# Antibody variants against bacterial ribosomal protein bS16

The target was bS16, a protein of the bacterial small ribosomal subunit. The site lay mainly across its β-strands and adjoining loops, where exposed hydrophobic side chains sat among basic and acidic ones. The binder was an antibody Fv. All structures and binding outcomes here were computed, not measured by experiment.

Target sequence: MSVKIRLKRMGSKKRPFYRMVVADERAPRDGRYIEEIGYYNPLTKDLKLDNEKAQSWIGNGAQPTDTARALLKKSGAIN

Starting antibody: VH: QVQLVQSGAEVKKPGASVKVSCKAFGYTDDYYHMHWVRQAPGQGLEWVGWILFSSGYTNYAQKFQGRVTMTRDTSISTAYMELSRLRSDDTAVYYCARALDGDDYLDIWGQGTMVTVSS VL: DIQMTQSPSSVSASVGDRVTIACRASESWYPFLNWYQQRPGKAPQLLIYAIDNLESGVPSRFSGSGSGTDFTLTINSLQPEDFATYYCQQEFLSKFTFGGGTKLEIK

Modelled complex:
């Protein structure tokens, strides 16, 4: 199973909120996922990631999207 | 209408294991997280973990890591929770409950299975 | 990781009263919260999801509100069938945590 780490949008235009999720590579952006590993609020810039879980998935072959990769670097989960 | 039906009450001795089943009836896509939540007599709700029914991937509360195993059989739409090395404080009603499509809430609950651990 | 604190642990009220139940999360990372009702001898049932959305079939006398770490469940014009225990719940990083519960007794 090919797996990606990506952002899934929640909330509204006034209150945007993203979950960082692990999902099947072919799933749509707002589609099905396996689990959540973090949160990002683009208005406040608050970022909370489970770095150990993220590293475990990446070590098992999960591929972050470009946007997710940038956040994972910011949190220190990857270089 | 979707309904979750659990196996019957169990009486166990300390040190044994118990395996509770939860069968889904009605319309069911296999993409959902089946959660297990327990409630000791007179106490609140305690989350045990979940299994993603489509893949078998699991996530357990730290308290149960190493003692709980969640499995499923997709051919009969049934999820299982097995708890090993039982002790008296594992006496509780064990519920299965469903979270659809990444929902962060549990919309359908089973009727509960009473597990009693006594000498 | 998340602790959910409910208050009060129990409340006794009369039919027709307004009752408010509080739930506090130990962290503000996750902005949503859910409420469940459990009648004696029954499984819990979803009451409110995502702070303020009533589940199908839930009477309009129930409402939810809150933000950050502080959330409330309000019952306007309390009815005899509202005798139950109420639980708040949050998901945090794919794990669920329930509050300790609030028992509502109808006089």
């Amino acid at each position: 199973m090919s797996v990606k780490i990506r952002l899934k949008r929640m909330g509204s235009k006034k209150r945007p909120f993203y979950r960082m999720v692990v999902a099947d590579e072919r799933a749509p952006r707002d589609g099905r996922y396996i689990e959540e590993i973090g949160y990002y609020n683009p208005l406040t810039k608050d970022l909370k990631l489970d770095n150990e879980k993220a590293q475990s998935w990446i070590g098992n072959g999960a591929q972050p999207t470009d946007t997710a990769r940038a956040l994972l670097k910011k949190s220190g989960a990857i270089n | 209408q979707v309904q979750l039906v659990q196996s019957g009450a169990e009486v166990k001795k300390p040190g044994a294991s118990v395996k509770v089943s939860c069968k889904a009836f009605g319309y069911t896509d296999d993409y959902y997280h089946m959660h297990w939540v327990r409630q000791a007599p007179g106490q609140g709700l305690e989350w045990v973990g979940w299994i993603l029914f489509s893949s078998g991937y699991t996530n357990y509360a730290q308290k149960f890591q190493g003692r709980v195993t969640m499995t499923r059989d997709t051919s009969i739409s049934t999820a299982y929770m097995e708890l090993s090395r039982l002790r008296s404080d594992d006496t509780a009603v064990y519920y299965c409950a469903r979270a659809l499509d990444g929902d962060d809430y549990l919309d359908i609950w089973g009727q509960g299975t009473m597990v009693t651990v006594s000498s | 990781d998340i602790q959910m604190t409910q208050s009060p642990s129990s409340v006794s009220a009369s039919v027709g009263d307004r009752v408010t139940i509080a739930c506090r999360a130990s962290e503000s990372w996750y902005p949503f919260l859910n409420w469940y009702q459990q009648r004696p001898g029954k499984a819990p049932q979803l009451l409110i999801y995502a702070i303020d959305n009533l589940e199908s079939g839930v009477p309009s006398r129930f409402s939810g509100s809150g933000s950050g770490t502080d959330f409330t469940l309000t019952i306007n014009s309390l009815q005899p069938e509202d005798f139950a225990t109420y639980y708040c719940q949050q998901e945090f990083l794919s794990k669920f945590t329930f509050g300790g519960g609030t028992k509502l007794e109808i006089k």

Numbering runs sequentially along each chain. At the start, the heavy-chain loops gathered around target Arg32 to Glu35, while the light-chain loops covered target Glu36 to Tyr39 and reached Met10, Phe17 and Lys48.

Variant 1. Heavy-chain Tyr57→Ala gave a large predicted loss against the starting design. The CDR-H2 tyrosine had rested against target Ile34, Glu35 and Trp57 and hydrogen-bonded to Glu35. A methyl group probably could not span that gap, although the variant could not be placed reliably on the target.

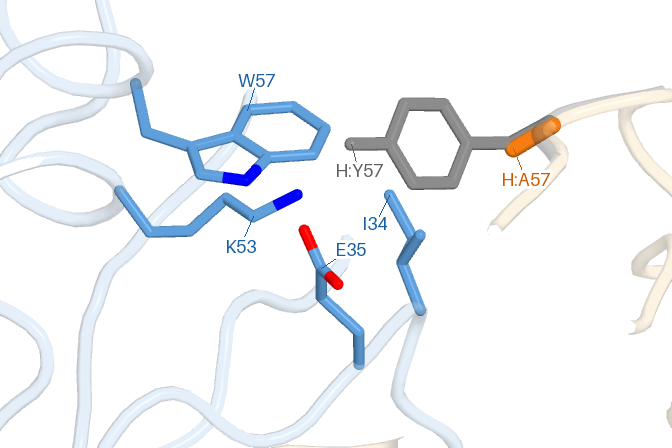
Heavy-chain Tyr57→Ala laid onto the earlier pose, with the old side chain gray, the new one orange, and target Ile34, Glu35, Lys53 and Trp57 blue. These views use one predicted model apiece and draw its polar contacts as dashes; the text counts only contacts that most of the models share.

Variant 2. Light-chain Ser94→Tyr was predicted to weaken binding greatly. The CDR-L3 serine had hydrogen-bonded to the backbone of target Glu36. No dependable complex emerged with tyrosine, perhaps because a ring could not fit so close to the strand.

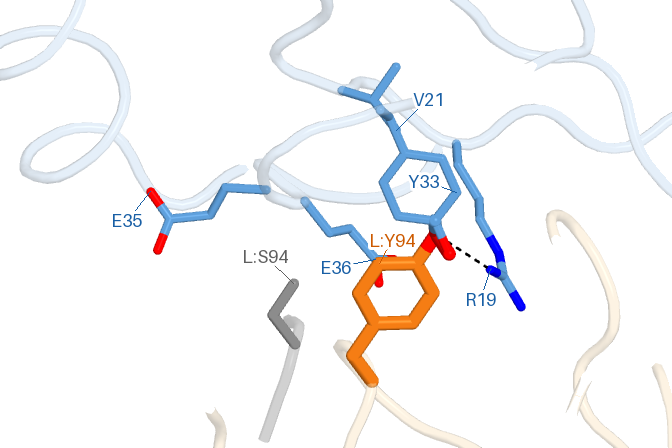
Light-chain Ser94→Tyr beside target Arg19, Tyr33, Glu35 and Glu36.

Variant 3. Light-chain Ser94→Lys underperformed the running best in silico. Lysine lay against target Glu36 and made a backbone hydrogen bond to Tyr39, but gave up the serine's bond and brought positive charge near target Arg19. Heavy-chain contacts with target Tyr33, Ile34 and Glu35 were also lost, which new salt bridges elsewhere apparently did not offset.

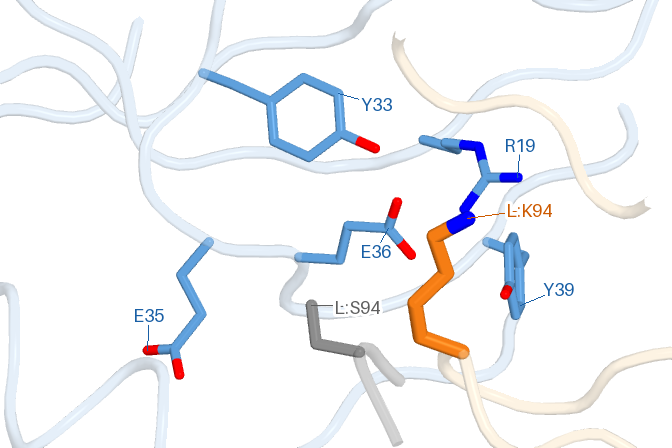
Light-chain Ser94→Lys with target Arg19, Glu36 and Tyr39.

Variant 4. For heavy-chain Leu52→Phe, the predicted effect was negative. Both side chains touched target Ile34 from CDR-H2, and the variant even added a hydrogen bond from heavy-chain Asn59 to target Glu35. The contacts did not explain the loss.

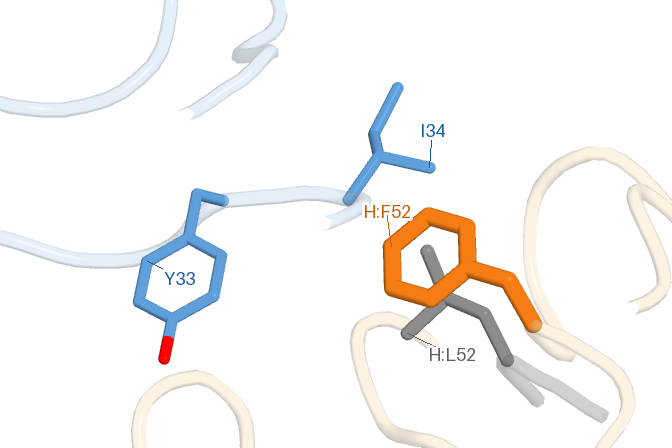
Heavy-chain Leu52→Phe next to target Tyr33 and Ile34.

Variant 5. Light-chain Ser94→Arg was predicted to diminish binding. Like lysine, arginine traded the serine's bond for packing against target Glu36 and a backbone bond to Tyr39, and the same heavy-chain contacts disappeared. This suggested that a long side chain here disturbed the seating of the Fv, despite the acidic residues nearby.

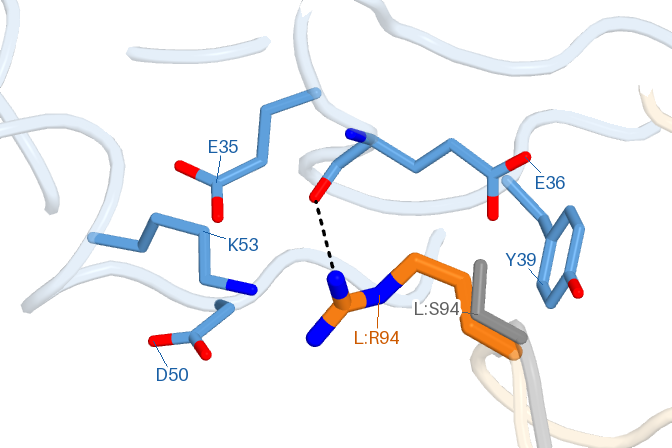
Light-chain Ser94→Arg near target Glu35, Glu36 and Tyr39, with the old binder laid onto the new pose.

Variant 6. Light-chain Phe32→Tyr left predicted binding essentially unchanged. The CDR-L1 ring stayed against target Met10, and the tyrosine added a hydrogen bond to the backbone of target Gly11. That bond may only have repaid the cost of taking a hydroxyl out of water. Phenylalanine was retained.

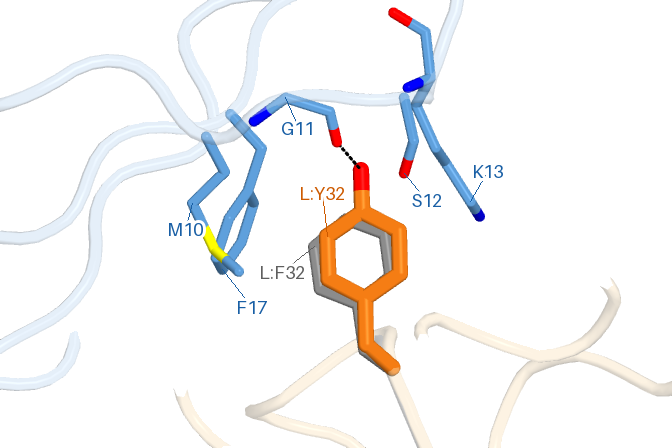
Light-chain Phe32→Tyr with target Met10, Gly11 and Phe17.

Variant 7. Light-chain Leu93→Arg brought a large predicted loss. The CDR-L3 leucine had lain across target Ile37, Gly38 and Tyr39, with a backbone hydrogen bond to Tyr39. A charged group probably suited this nonpolar patch poorly, but the modelled complex was too uncertain to show new contacts.

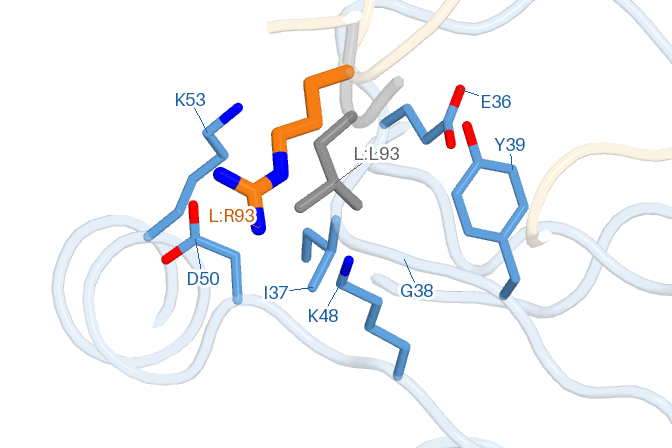
Light-chain Leu93→Arg beside target Ile37, Gly38 and Tyr39.

Variant 8. Heavy-chain Gly102→Asp was predicted to strengthen binding and became the running best. The CDR-H3 glycine had made backbone hydrogen bonds to target Arg19 and Tyr33, whereas aspartate only grazed target Lys8. Meanwhile heavy-chain Tyr31 gained contact with target Asp24 and Ala27, including a hydrogen bond to the Asp24 backbone. The benefit may have come from that adjustment, or from placing negative charge near a basic patch.

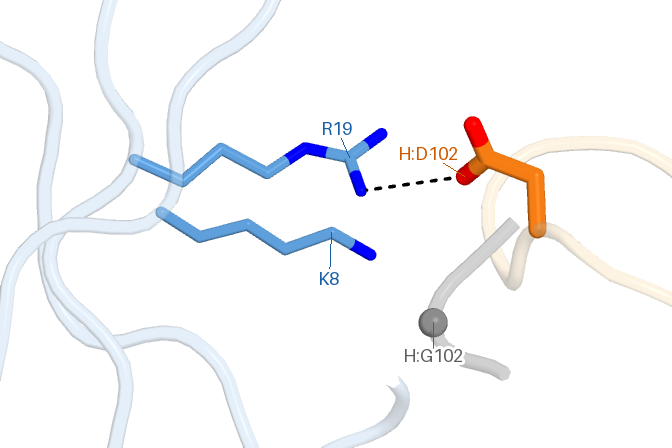
Heavy-chain Gly102→Asp near target Lys8 and Arg19, with the old binder laid onto the new pose.

Variant 9. Heavy-chain Asp107→Gly gave a predicted gain and was carried forward alongside Asp102. Neither residue at this CDR-H3 position made a lasting contact with the target. Elsewhere, heavy-chain Tyr31 met target Ile34, heavy-chain His33 met target Tyr33, and heavy-chain Asp101 formed a backbone hydrogen bond to target Arg32, while light-chain Tyr30 lost its bond to target Arg19. Glycine plausibly acted indirectly, letting the loop settle differently.

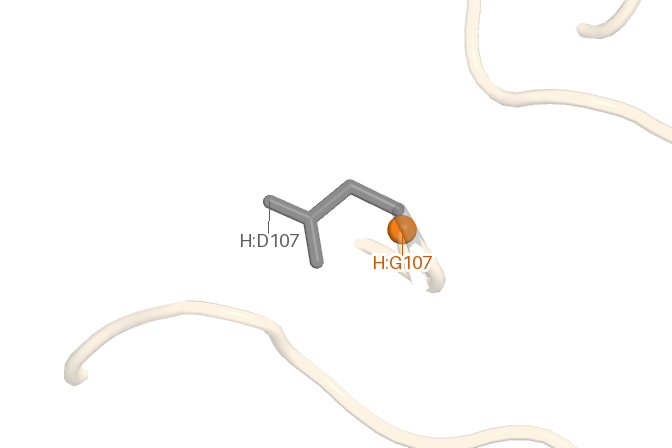
Heavy-chain Asp107→Gly, with no target residue near enough to be drawn.

Variant 10. With heavy-chain Tyr31→Trp, the antibody underperformed the running best in silico. The CDR-H1 tyrosine had hydrogen-bonded to the backbone of target Asp24 and touched Tyr33 and Ile34. Tryptophan stayed against target Asp24 and Arg32 but exchanged those interactions for contact with Ala27 and Pro28. The larger ring seemed a poor substitute for a well-placed phenol.

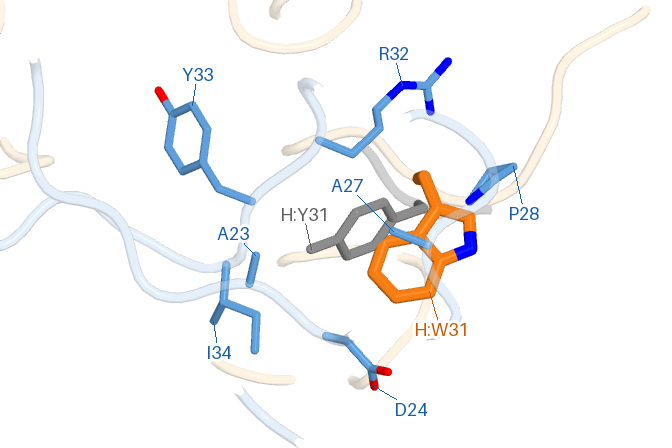
Heavy-chain Tyr31→Trp among target Asp24, Ala27, Pro28, Arg32, Tyr33 and Ile34.

Variant 11. The predicted effect of heavy-chain Tyr57→Leu was neutral, so tyrosine stayed. Leucine still reached target Trp57 but no longer met Ile34 or Glu35. The tyrosine's hydrogen bond therefore looked dispensable, although a new salt bridge from heavy-chain Asp102 to target Arg19 may have compensated.

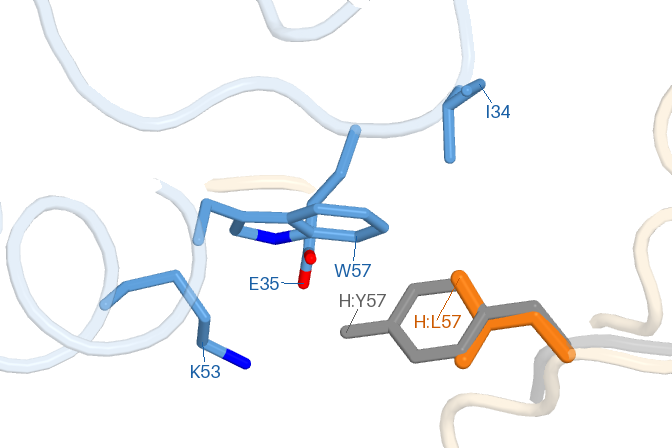
Heavy-chain Tyr57→Leu with target Ile34, Glu35 and Trp57.

Variant 12. Heavy-chain Asp103→Tyr was predicted to weaken binding. The CDR-H3 aspartate had formed salt bridges with target Lys8 and Arg19, while tyrosine merely brushed Arg19. Losing that charge pairing probably outweighed the new light-chain hydrogen bonds to target Arg19 and Tyr39.

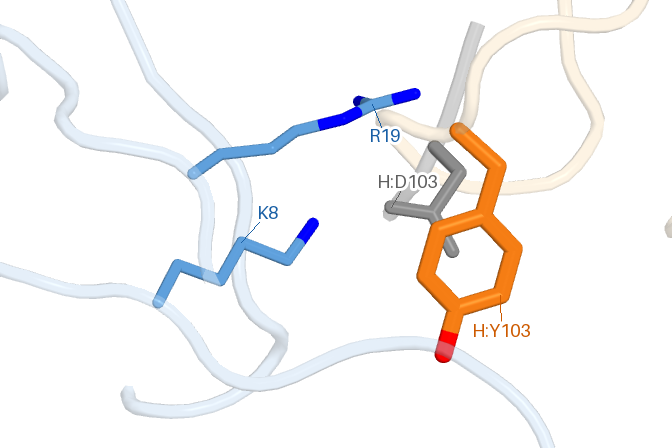
Heavy-chain Asp103→Tyr beside target Lys8 and Arg19.

Variant 13. The replacement heavy-chain Tyr57→Val produced a large predicted loss. Valine held none of the tyrosine's contacts steadily, including the one with target Trp57 that leucine had preserved. Together with the alanine result, this pointed to reach as the requirement here, beyond hydrophobicity alone.

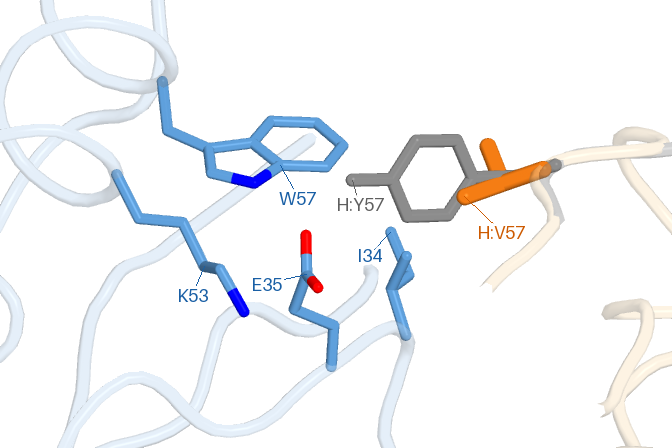
Heavy-chain Tyr57→Val with target Ile34, Glu35 and Trp57.

Variant 14. Light-chain Tyr30→Trp had a negative predicted effect. Either CDR-L1 ring contacted target Met10, Phe17, Arg19 and Tyr39, but with tryptophan, heavy-chain His33 left target Tyr33 and CDR-H3 lost backbone bonds to target Arg32 and Lys8. The bulkier indole may have shifted the rest of the interface.

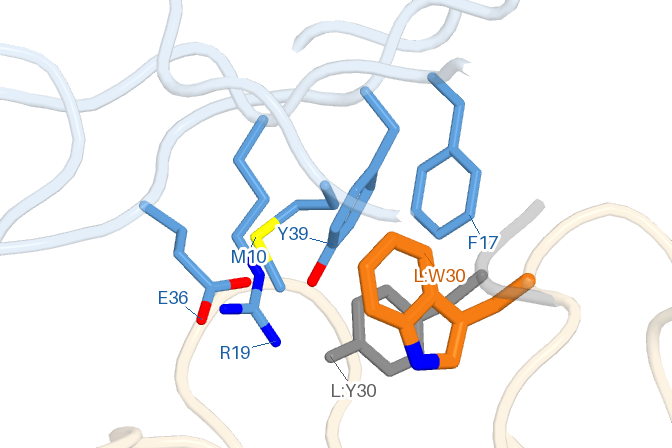
Light-chain Tyr30→Trp among target Met10, Phe17, Arg19 and Tyr39.

Variant 15. Heavy-chain Leu52→Val was predicted to diminish binding sharply. Valine still touched target Ile34, yet heavy-chain Tyr31 lost its hydrogen bond to target Asp24 and its packing against Tyr33 and Ile34. Leucine may thus have helped hold that tyrosine in position.

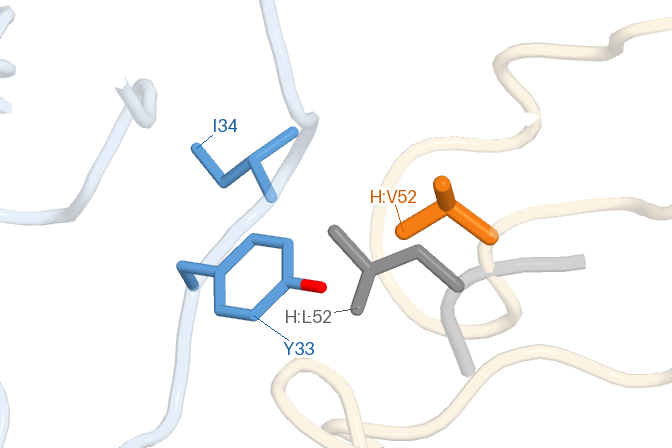
Heavy-chain Leu52→Val next to target Tyr33 and Ile34.

Variant 16. Heavy-chain Leu52→Ile underperformed by a wide margin in silico. Contact with target Ile34 persisted, but heavy-chain Tyr31 lost the same interactions as with valine. Since isoleucine matches leucine in size, shape was the likelier cause: both β-branched residues fared worse than phenylalanine had on the earlier background.

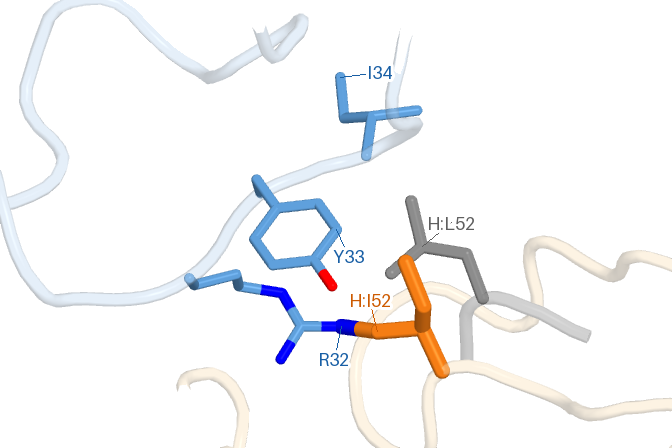
Heavy-chain Leu52→Ile next to target Arg32, Tyr33 and Ile34.

Variant 17. Light-chain Tyr30→Phe was predicted to boost binding and was kept. The ring retained its contacts with target Met10, Phe17, Arg19 and Tyr39. Heavy-chain Leu100 gained a backbone bond to target Arg32 and light-chain Phe92 regained target Lys48, although heavy-chain Asp102 lost a salt bridge to Arg32. The tyrosine had already lost its bond to target Arg19, so removing its hydroxyl may have spared an unpaired polar group in a largely hydrophobic patch.

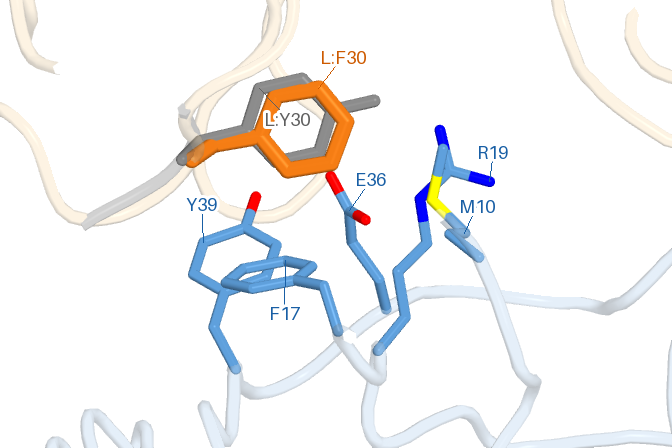
Light-chain Tyr30→Phe among target Met10, Phe17, Arg19 and Tyr39.

The overall best design combined heavy-chain Gly102→Asp and Asp107→Gly with light-chain Tyr30→Phe. It far outperformed the start in silico, and its interface was predicted with confidence.

Final antibody: VH: QVQLVQSGAEVKKPGASVKVSCKAFGYTDDYYHMHWVRQAPGQGLEWVGWILFSSGYTNYAQKFQGRVTMTRDTSISTAYMELSRLRSDDTAVYYCARALDDDDYLGIWGQGTMVTVSS VL: DIQMTQSPSSVSASVGDRVTIACRASESWFPFLNWYQQRPGKAPQLLIYAIDNLESGVPSRFSGSGSGTDFTLTINSLQPEDFATYYCQQEFLSKFTFGGGTKLEIK

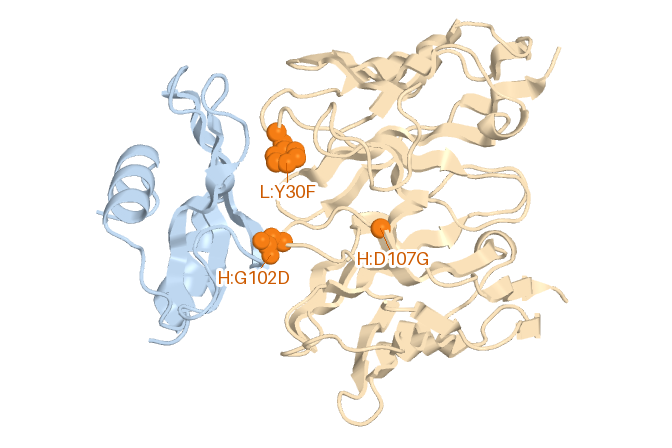
The whole final complex, with the target pale blue, the binder pale orange and side chains that differ from the start as orange spheres.

On the heavy-chain side, the predictions favored tyrosine at 31 against target Asp24 and Arg32 to Ile34, leucine at 52 against target Ile34, and a side chain at 57 long enough to reach target Trp57, either tyrosine or leucine. They also favored an acidic CDR-H3, with Asp102 beside an Asp103 that paired with target Lys8 and Arg19, and glycine at 107 away from the contact surface. On the light-chain side, they preferred phenylalanine at 30 and either phenylalanine or tyrosine at 32 over target Met10, leucine at 93 on target Ile37 and Tyr39, and a small serine at 94 against the target Glu36 backbone.

The predictions argued against short side chains at heavy-chain 57, β-branching or phenylalanine at heavy-chain 52, and exchanging the charge at heavy-chain 103 for a ring. They likewise disfavored tryptophan at heavy-chain 31 or light-chain 30, arginine at light-chain 93, and bulky or basic residues at light-chain 94.